The target is a GHMP kinase C-terminal domain-containing protein from Chloroflexota.

Target sequence: MTLVIGDTGIASPTSVTVGDVRRGWQAEPQRYETIFDAVGRIVYAARDAVQSGDVAALGRLMDENHALLHEMGVSSVELDRLCAAARQAGALGAKLSGGGRGGNMIALAREAEVESVEQALTAAGARRVVTTVVEPKQN

Starting nanobody binder, numbered sequentially: EVQLVESGGGLVQPGGSLRLSCAASGGTSDAYFMGWFRQAPGKEREFVAAILWDGGFTAYADSVKGRFTISADNSKNTAYLQMNSLKPEDTAVYYCAKIDLYLDVDWGQGTLVTVSS

In silico complex, binder last:
């Protein structure tokens, strides 16, 4: 399976992101209980999808994860736009990802759709696009 | 590389108590959650408890509220789950989790808790 990585070029300081999470948690503690319960369900479903080779299910689980991140306030207009562009270009799923200075998203794509996903991310404003092949394992 | 080591599982009678520990090593000093999840045979892995790493905020599944308490010792990079008033329904493999703010999760190997007469 193939991951296409888009970088917005916009850094997000960790302390700002932590502050948003803390405020959200203080305001609605049960929302985070629901988020963590969804994390557990996603782990179970991902193991089933890997064992059966169901890459479409893996893509849907990535989309569910991104929706949780959006609800937590850790996404951005730029990242949401990149994820939407990747899906419209044929990605199986897309979500924001941490790492480096922040501002990254990942999309899962079949080999046939990789080029269209790469082009869609660039057109949607990604400053850098990197593609890597990942062997389905663990989870 | 993050490594998580659980300990403290075992066999206990209904109404009893256990304390699970999860020692974390490696990784970064970025903000994250430490959590406990559990999985009974043939069931989905379910959320039990989570704590924001600096100990400020906790969350619990409804099924364990009032019985389980999560805590953290930052100086030892260790999270704890105090489990009181245990019920047969609590029987499961308990997994420690390190969850970053992007919901990427590192899992421990699991420790078995059996609640039985």
């Amino acid at each position: 399976m193939t991951l296409v990585i888009g970088d917005t070029g916009i850094a997000s300081p960790t302390s700002v992101t932590v502050g948003d999470v803390r405020r959200g948690w203080q305001a609605e503690p049960q929302r985070y209980e629901t988020i963590f319960d969804a994390v557990g369900r996603i782990v179970y479903a991902a193991r089933d999808a890997v064992q059966s080779g169901d890459v479409a299910a893996l893509g849907r689980l990535m989309d569910e994860n991104h929706a949780l991140l959006h609800e937590m306030g850790v996404s951005s207009v730029e990242l949401d736009r990149l994820c939407a562009a990747a899906r419209q270009a044929g990605a199986l799923g897309a979500k924001l990802s941490g790492g480096g200075r922040g501002g990254n998203m990942i999309a899962l794509a079949r080999e046939a759709e990789v080029e269209s996903v790469e082009q869609a991310l660039t057109a949607a404003g990604a400053r850098r696009v990197v593609t890597t092949v990942v062997e389905p394992k663990q989870n | 590389e993050v490594q998580l080591v659980e300990s403290g599982g075992g066999l206990v009678q209904p109404g009893g108590s256990l304390r699970l520990s999860c020692a974390a090593s490696g990784g970064t000093s970025d903000a994250y959650f430490m959590g406990w999840f559990r999985q009974a045979p043939g069931k989905e892995r379910e959320f039990v408890a989570a704590i924001l790493w600096d100990g400020g905020f906790t969350a619990y599944a409804d099924s364990v509220k009032g019985r389980f308490t999560i805590s953290a010792d930052n100086s030892k990079n260790t999270a704890y789950l105090q489990m009181n008033s245990l019920k047969p329904e609590d029987t499961a493999v308990y997994y420690c989790a390190k969850i970053d703010l992007y919901l990427d999760v590192d899992w421990g190997q699991g420790t078995l808790v059996t609640v039985s007469s």

Every structure and binding outcome here comes from computation, not experiment.

## Variant 1

Problem: If we swap in p.Leu101Arg, does the binder hold the target any differently?

Solution: Yes, its predicted hold is far weaker. In the binder's CDR3 loop, Leu101 rests against target Thr17 and Val18. Arginine's charge probably suits this nonpolar patch poorly, but no reliable bound structure emerges to confirm that.

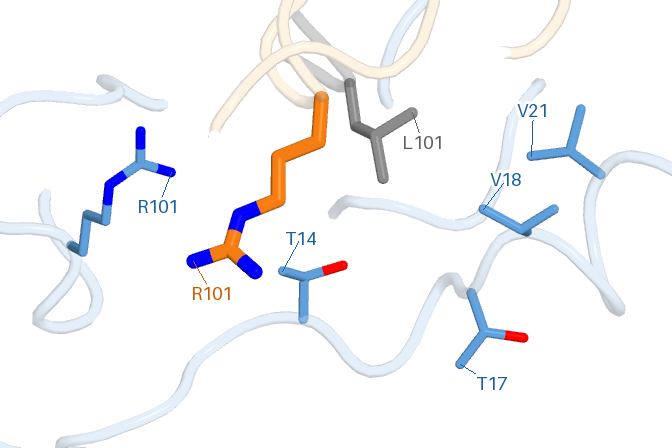
Substitution p.Leu101Arg (old side chain gray, new orange) near target Thr17, Val18 and Val21 (blue). In every panel, a dashed line is a polar contact in that particular model; some don't hold up in repeat predictions, and the text doesn't count them.

## Variant 2

Problem: With p.Asp54Glu and p.Phe57Met, would the binder hold on more firmly?

Solution: Yes, in the prediction, and both CDR2 substitutions enter the working design. Binder position 54 gives up a salt bridge to target Arg22, while Met57 keeps phenylalanine's contacts with target Arg22, Trp25 and Gln26. Binder Phe33 gains target Tyr32. Neither substitution can be credited alone.

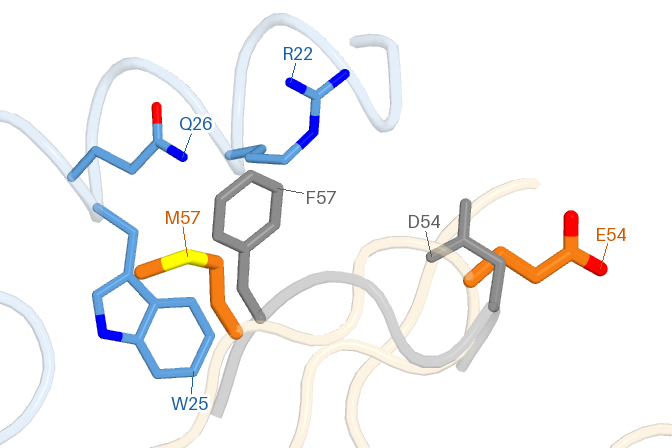
Substitutions p.Asp54Glu and p.Phe57Met beside target Arg22, Trp25 and Gln26.

## Variant 3

Problem: How does the p.Leu101Phe variant bind compared with the working design?

Solution: It is predicted to bind more tightly and is carried forward. Binder Leu101, which by now touches target Val16 and Val21, becomes a ring that also reaches Thr17 and Val18. Broader nonpolar contact apparently outweighs losing binder Asp104's salt bridge to target Lys95.

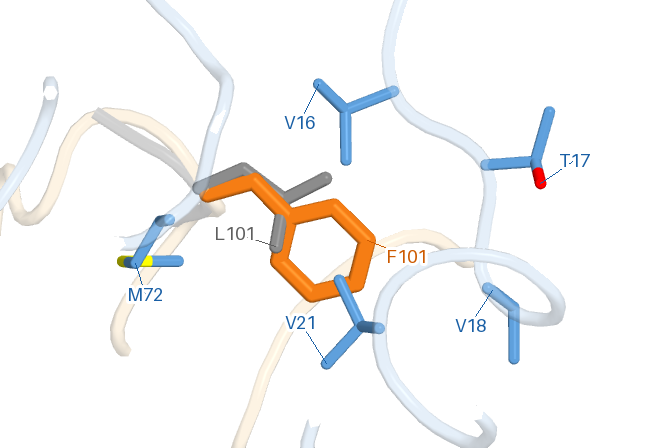
Substitution p.Leu101Phe with target Val16, Thr17, Val18 and Val21.

## Variant 4

Problem: If we introduce p.Phe33Ile and p.Ile99Val, does the hold change?

Solution: Yes, the modelled hold weakens. The binder's CDR1 Phe33 spans target Val21, Trp25, Tyr32, Phe36 and Met72; isoleucine retains only Trp25 and Phe36. Shortening binder Ile99 removes its own contact with target Phe36. Either loss could be responsible.

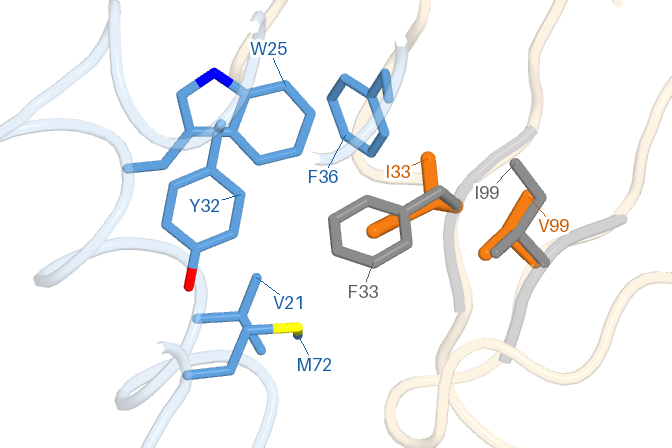
Substitutions p.Phe33Ile and p.Ile99Val near target Trp25, Tyr32 and Phe36.

## Variant 5

Problem: Would p.Asp30Gly with p.Phe101Ile give a firmer hold?

Solution: No, the predicted hold is about equal, so the working design stays. Binder Asp30 has little contact to lose. Binder Ile101 keeps only target Val16, but binder Ala31 picks up target Val18, perhaps compensating.

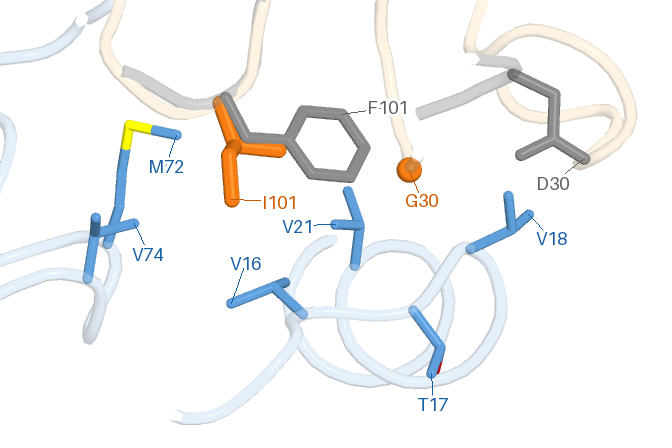
Substitutions p.Asp30Gly and p.Phe101Ile near target Val16, Val18 and Val21.

## Variant 6

Problem: How does binding with p.Phe33Leu and p.Phe101Leu compare with the working design?

Solution: It is computed to be far weaker. Binder position 33 loses target Val21, Tyr32 and Met72, and binder position 101 loses target Thr17 and Val18. A new hydrogen bond from binder Gln39 to target Tyr44 apparently cannot replace two rings.

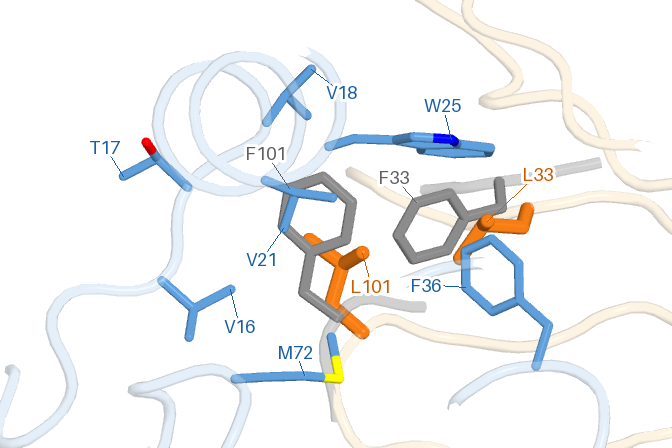
Substitutions p.Phe33Leu and p.Phe101Leu among target Val18, Val21, Trp25 and Phe36.

## Variant 7

Problem: If we swap in p.Asp104Glu, does the binder hold any differently?

Solution: Not really; predicted binding is similar, and aspartate stays. Either acid at this binder position only grazes target Gly98, so the extra length seems to offer nothing.

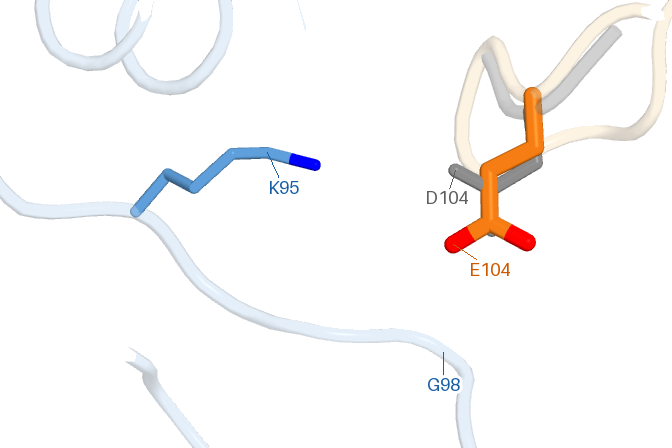
Substitution p.Asp104Glu near target Lys95 and Gly98.

## Variant 8

Problem: With p.Phe101His and p.Leu103Ile, would the binder grip more firmly?

Solution: No, the expected grip is much looser. The binder's more polar His101 retains only target Val16. Binder Leu103 nestles among target Ile35, Val39, Leu68, Leu69 and Met72; isoleucine, branching nearer the backbone, misses the first two. Both losses may contribute.

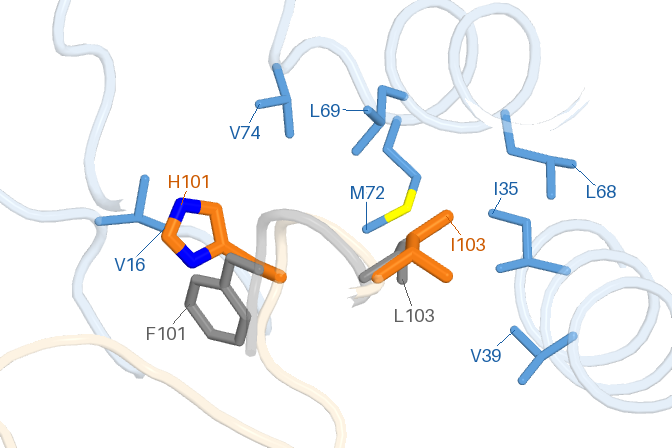
Substitutions p.Phe101His and p.Leu103Ile with target Val16, Ile35, Val39 and Leu68.

## Variant 9

Problem: How does the p.Met57Asn variant bind relative to the working design?

Solution: It binds about equally in the model and is not adopted. Binder Asn57 still lies against target Arg22 and Trp25, trading contact with Gln26 for a hydrogen bond to the Arg22 backbone, seemingly an even exchange.

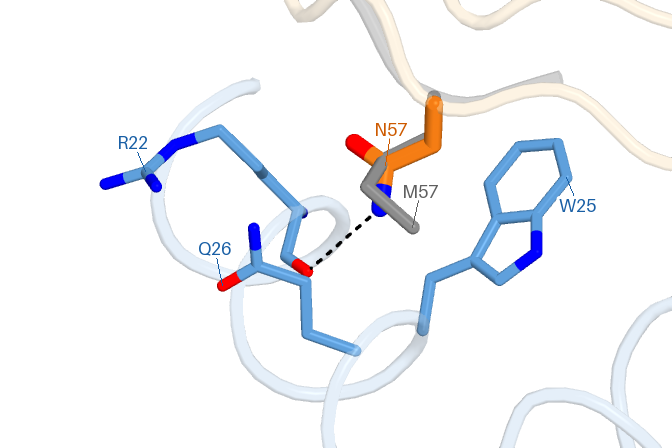
Substitution p.Met57Asn beside target Arg22, Trp25 and Gln26.

## Variant 10

Problem: If we introduce p.Phe101Asp, does the hold change?

Solution: Yes, the predicted hold drops sharply. Binder Asp101 abandons target Val16, Thr17, Val18 and Val21, plausibly because burying charge among nonpolar groups is costly. Binder Asp104 regains its salt bridge to target Lys95 without rescuing the variant.

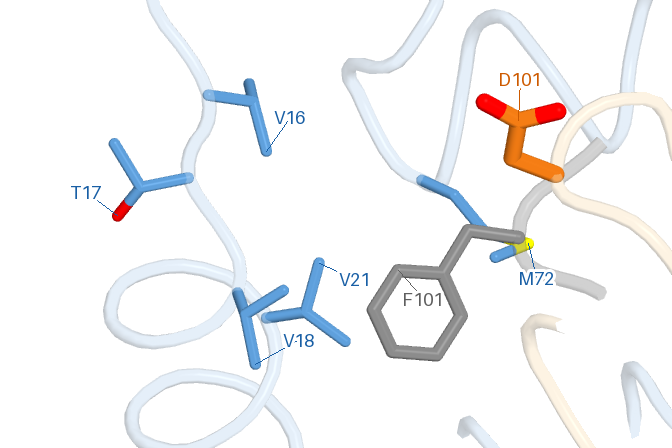
Substitution p.Phe101Asp near target Val16, Thr17, Val18 and Val21.

## Variant 11

Problem: Would p.Leu52Ile with p.Phe101Gln hold the target more firmly?

Solution: No, far less firmly, by prediction. Binder position 52 keeps target Arg22 and Trp25 but loses Val18 and Val21. The binder's polar Gln101 leaves those same valines, suggesting that covering them matters.

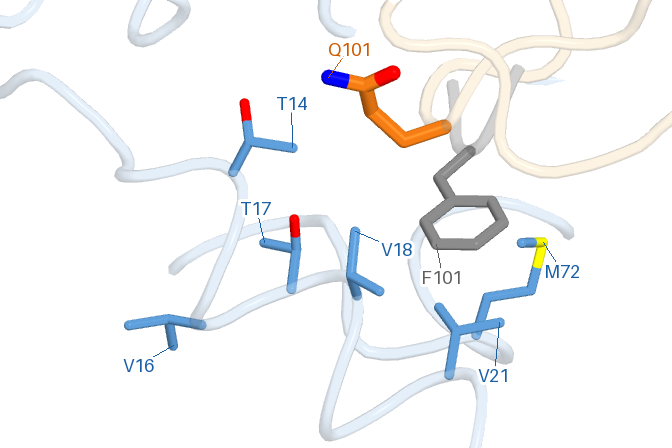
Substitution p.Phe101Gln near target Thr14, Val18, Val21 and Met72.

## Variant 12

Problem: How does binding with p.Ala59Tyr and p.Phe101Gln compare with the working design?

Solution: It is predicted to be far weaker. Binder Ala59 ordinarily sits against target Trp25 and Phe36. Bulk there and polarity at binder position 101 might both hurt, but the modelled complex is too uncertain to assign contacts.

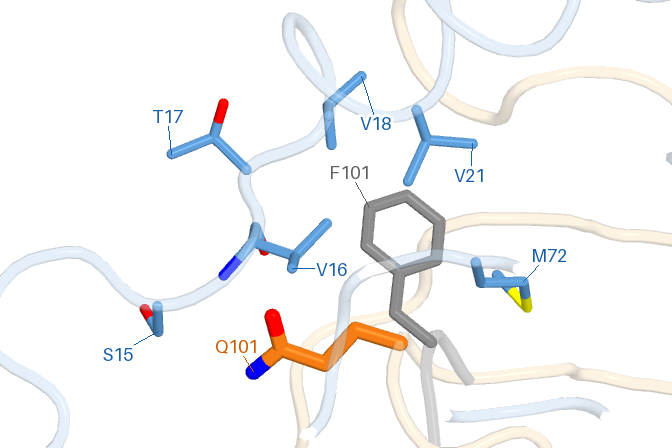
Substitution p.Phe101Gln with target Val16, Val18 and Val21.

## Variant 13

Problem: If we swap in p.Phe33Val and p.Leu103Met, does the grip differ?

Solution: Yes, the computed grip weakens greatly. Binder Val33 reaches only target Phe36, and binder Met103 only target Leu68 and Leu69. Both replacements are nonpolar, so size and shape probably matter too.

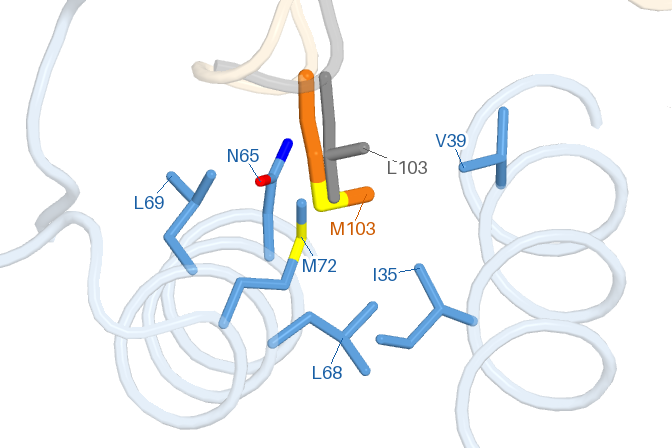
Substitution p.Leu103Met among target Val39, Leu68, Leu69 and Met72.

## Variant 14

Problem: With p.Ala59Tyr alone, would the binder hold more firmly?

Solution: No, the predicted hold is far weaker. Binder Tyr59 meets target Pro29 instead of Trp25 and Phe36, and binder Phe33 loses target Met72. The ring is probably too large for alanine's niche.

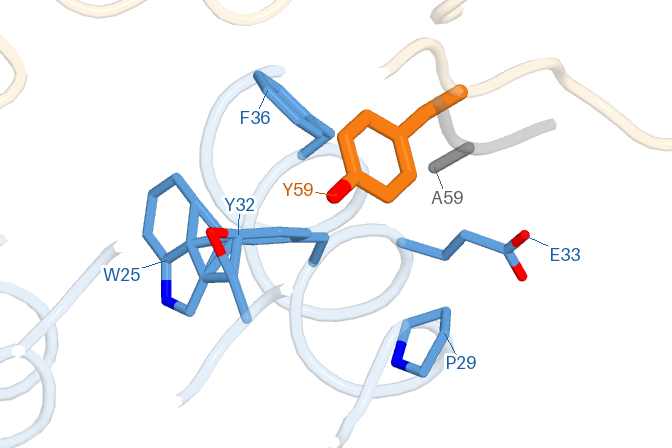
Substitution p.Ala59Tyr near target Trp25, Pro29 and Phe36.

## Variant 15

Problem: How does the variant with p.Leu52Ile and p.Tyr102Phe bind relative to the working design?

Solution: Much more weakly, in the model. Binder position 52 loses target Val18, and binder Met57 loses target Arg22. Binder Phe102 keeps tyrosine's contacts with target Val74, Leu96 and Gly98, adding Thr14. These modest shifts do not explain so large a drop.

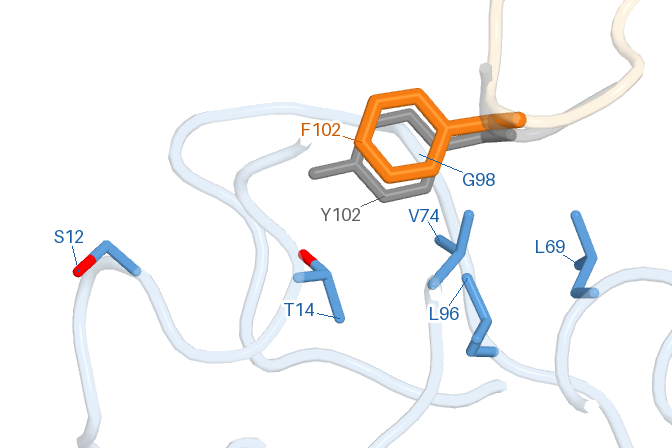
Substitution p.Tyr102Phe with target Thr14, Val74, Leu96 and Gly98.

## Variant 16

Problem: If we combine p.Met57Asn and p.Tyr102Ser, does the hold change?

Solution: Yes, the predicted hold improves, and both join the working design. Binder Asn57 again bonds to target Arg22's backbone. Binder Ser102 trades tyrosine's contacts for target Ser97 and a backbone hydrogen bond to target Lys95. Since p.Met57Asn alone is neutral, serine likely makes the difference, perhaps by letting CDR3 settle closer.

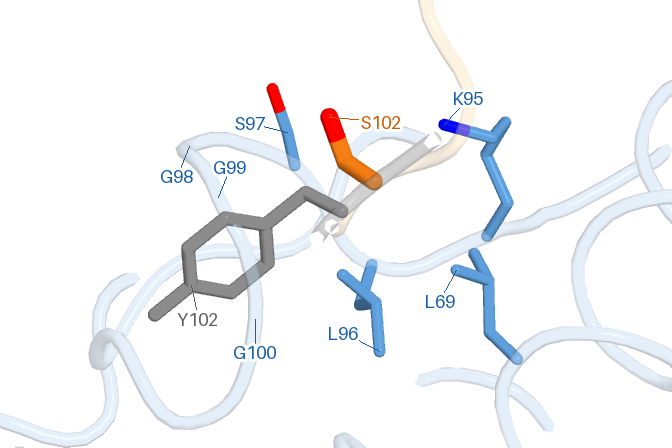
Substitution p.Tyr102Ser beside target Lys95, Leu96, Ser97 and Gly98.

## Variant 17

Problem: Would p.Ala59Leu give a firmer hold?

Solution: No, the expected hold is weaker. Binder Leu59 adds contacts with target Tyr32 and Glu33, but binder Lys65 loses its salt bridge to that glutamate, and binder Asn57 its packing against target Arg22. Extra bulk seems to disturb neighboring interactions.

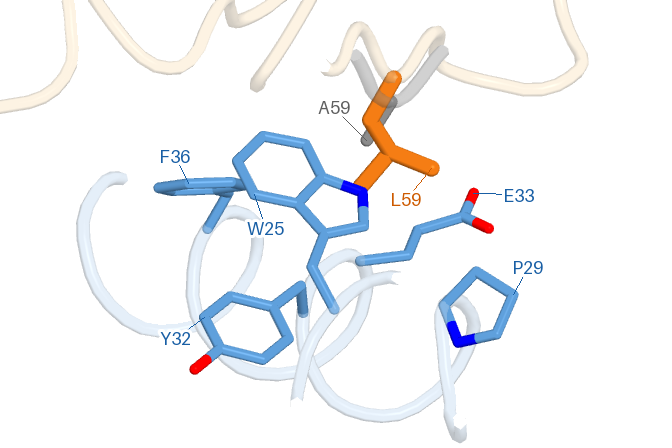
Substitution p.Ala59Leu near target Trp25, Tyr32, Glu33 and Phe36.

## Variant 18

Problem: How does binding with p.Thr58Ser and p.Val105Met compare with the working design?

Solution: It is predicted to be weaker. Binder position 58 merely brushes target Trp25 either way. Binder Met105 makes fuller contact with target Val39 and Val43, but binder Ala59 loses target Phe36. The contacts leave the cause unclear.

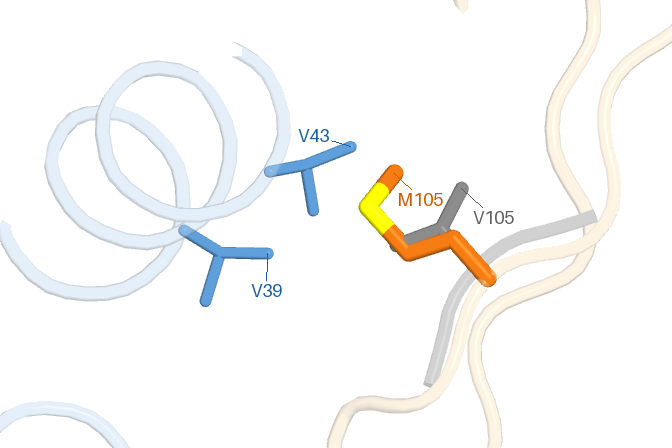
Substitution p.Val105Met beside target Val39 and Val43.

## What the predictions favor

The best design carries p.Asp54Glu, p.Phe57Asn, p.Leu101Phe and p.Tyr102Ser. Its interface is confidently modelled, and its predicted binding is far better than the starting nanobody's.

Final sequence: EVQLVESGGGLVQPGGSLRLSCAASGGTSDAYFMGWFRQAPGKEREFVAAILWEGGNTAYADSVKGRFTISADNSKNTAYLQMNSLKPEDTAVYYCAKIDFSLDVDWGQGTLVTVSS

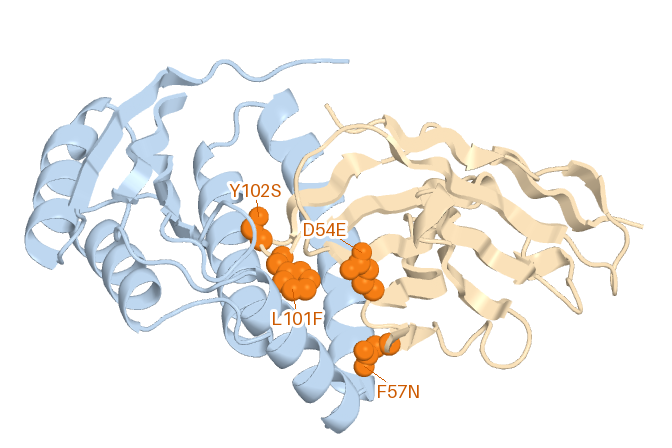
The final complex, with the target pale blue, the binder pale orange and substituted side chains as orange spheres.

The predictions favor a closely fitted nonpolar core: binder Phe33 against target Val21, Trp25, Tyr32, Phe36 and Met72, and binder Leu103 against target Val39, Leu68, Leu69 and Met72. Both, like binder Leu52, are tested only in paired substitutions. Binder position 101 does best with a hydrophobic side chain, such as phenylalanine over target Val18 and Val21.

Around that core, the models prefer a small alanine at binder position 59 and serine at 102, accept methionine or asparagine at 57, and retain salt bridges from binder Lys65 and Asp104 to target Glu33 and Lys95, respectively. They disfavor charge or polarity at binder position 101, bulk at 59 and, less certainly, shrinking Phe33 or reshaping Leu52 and Leu103.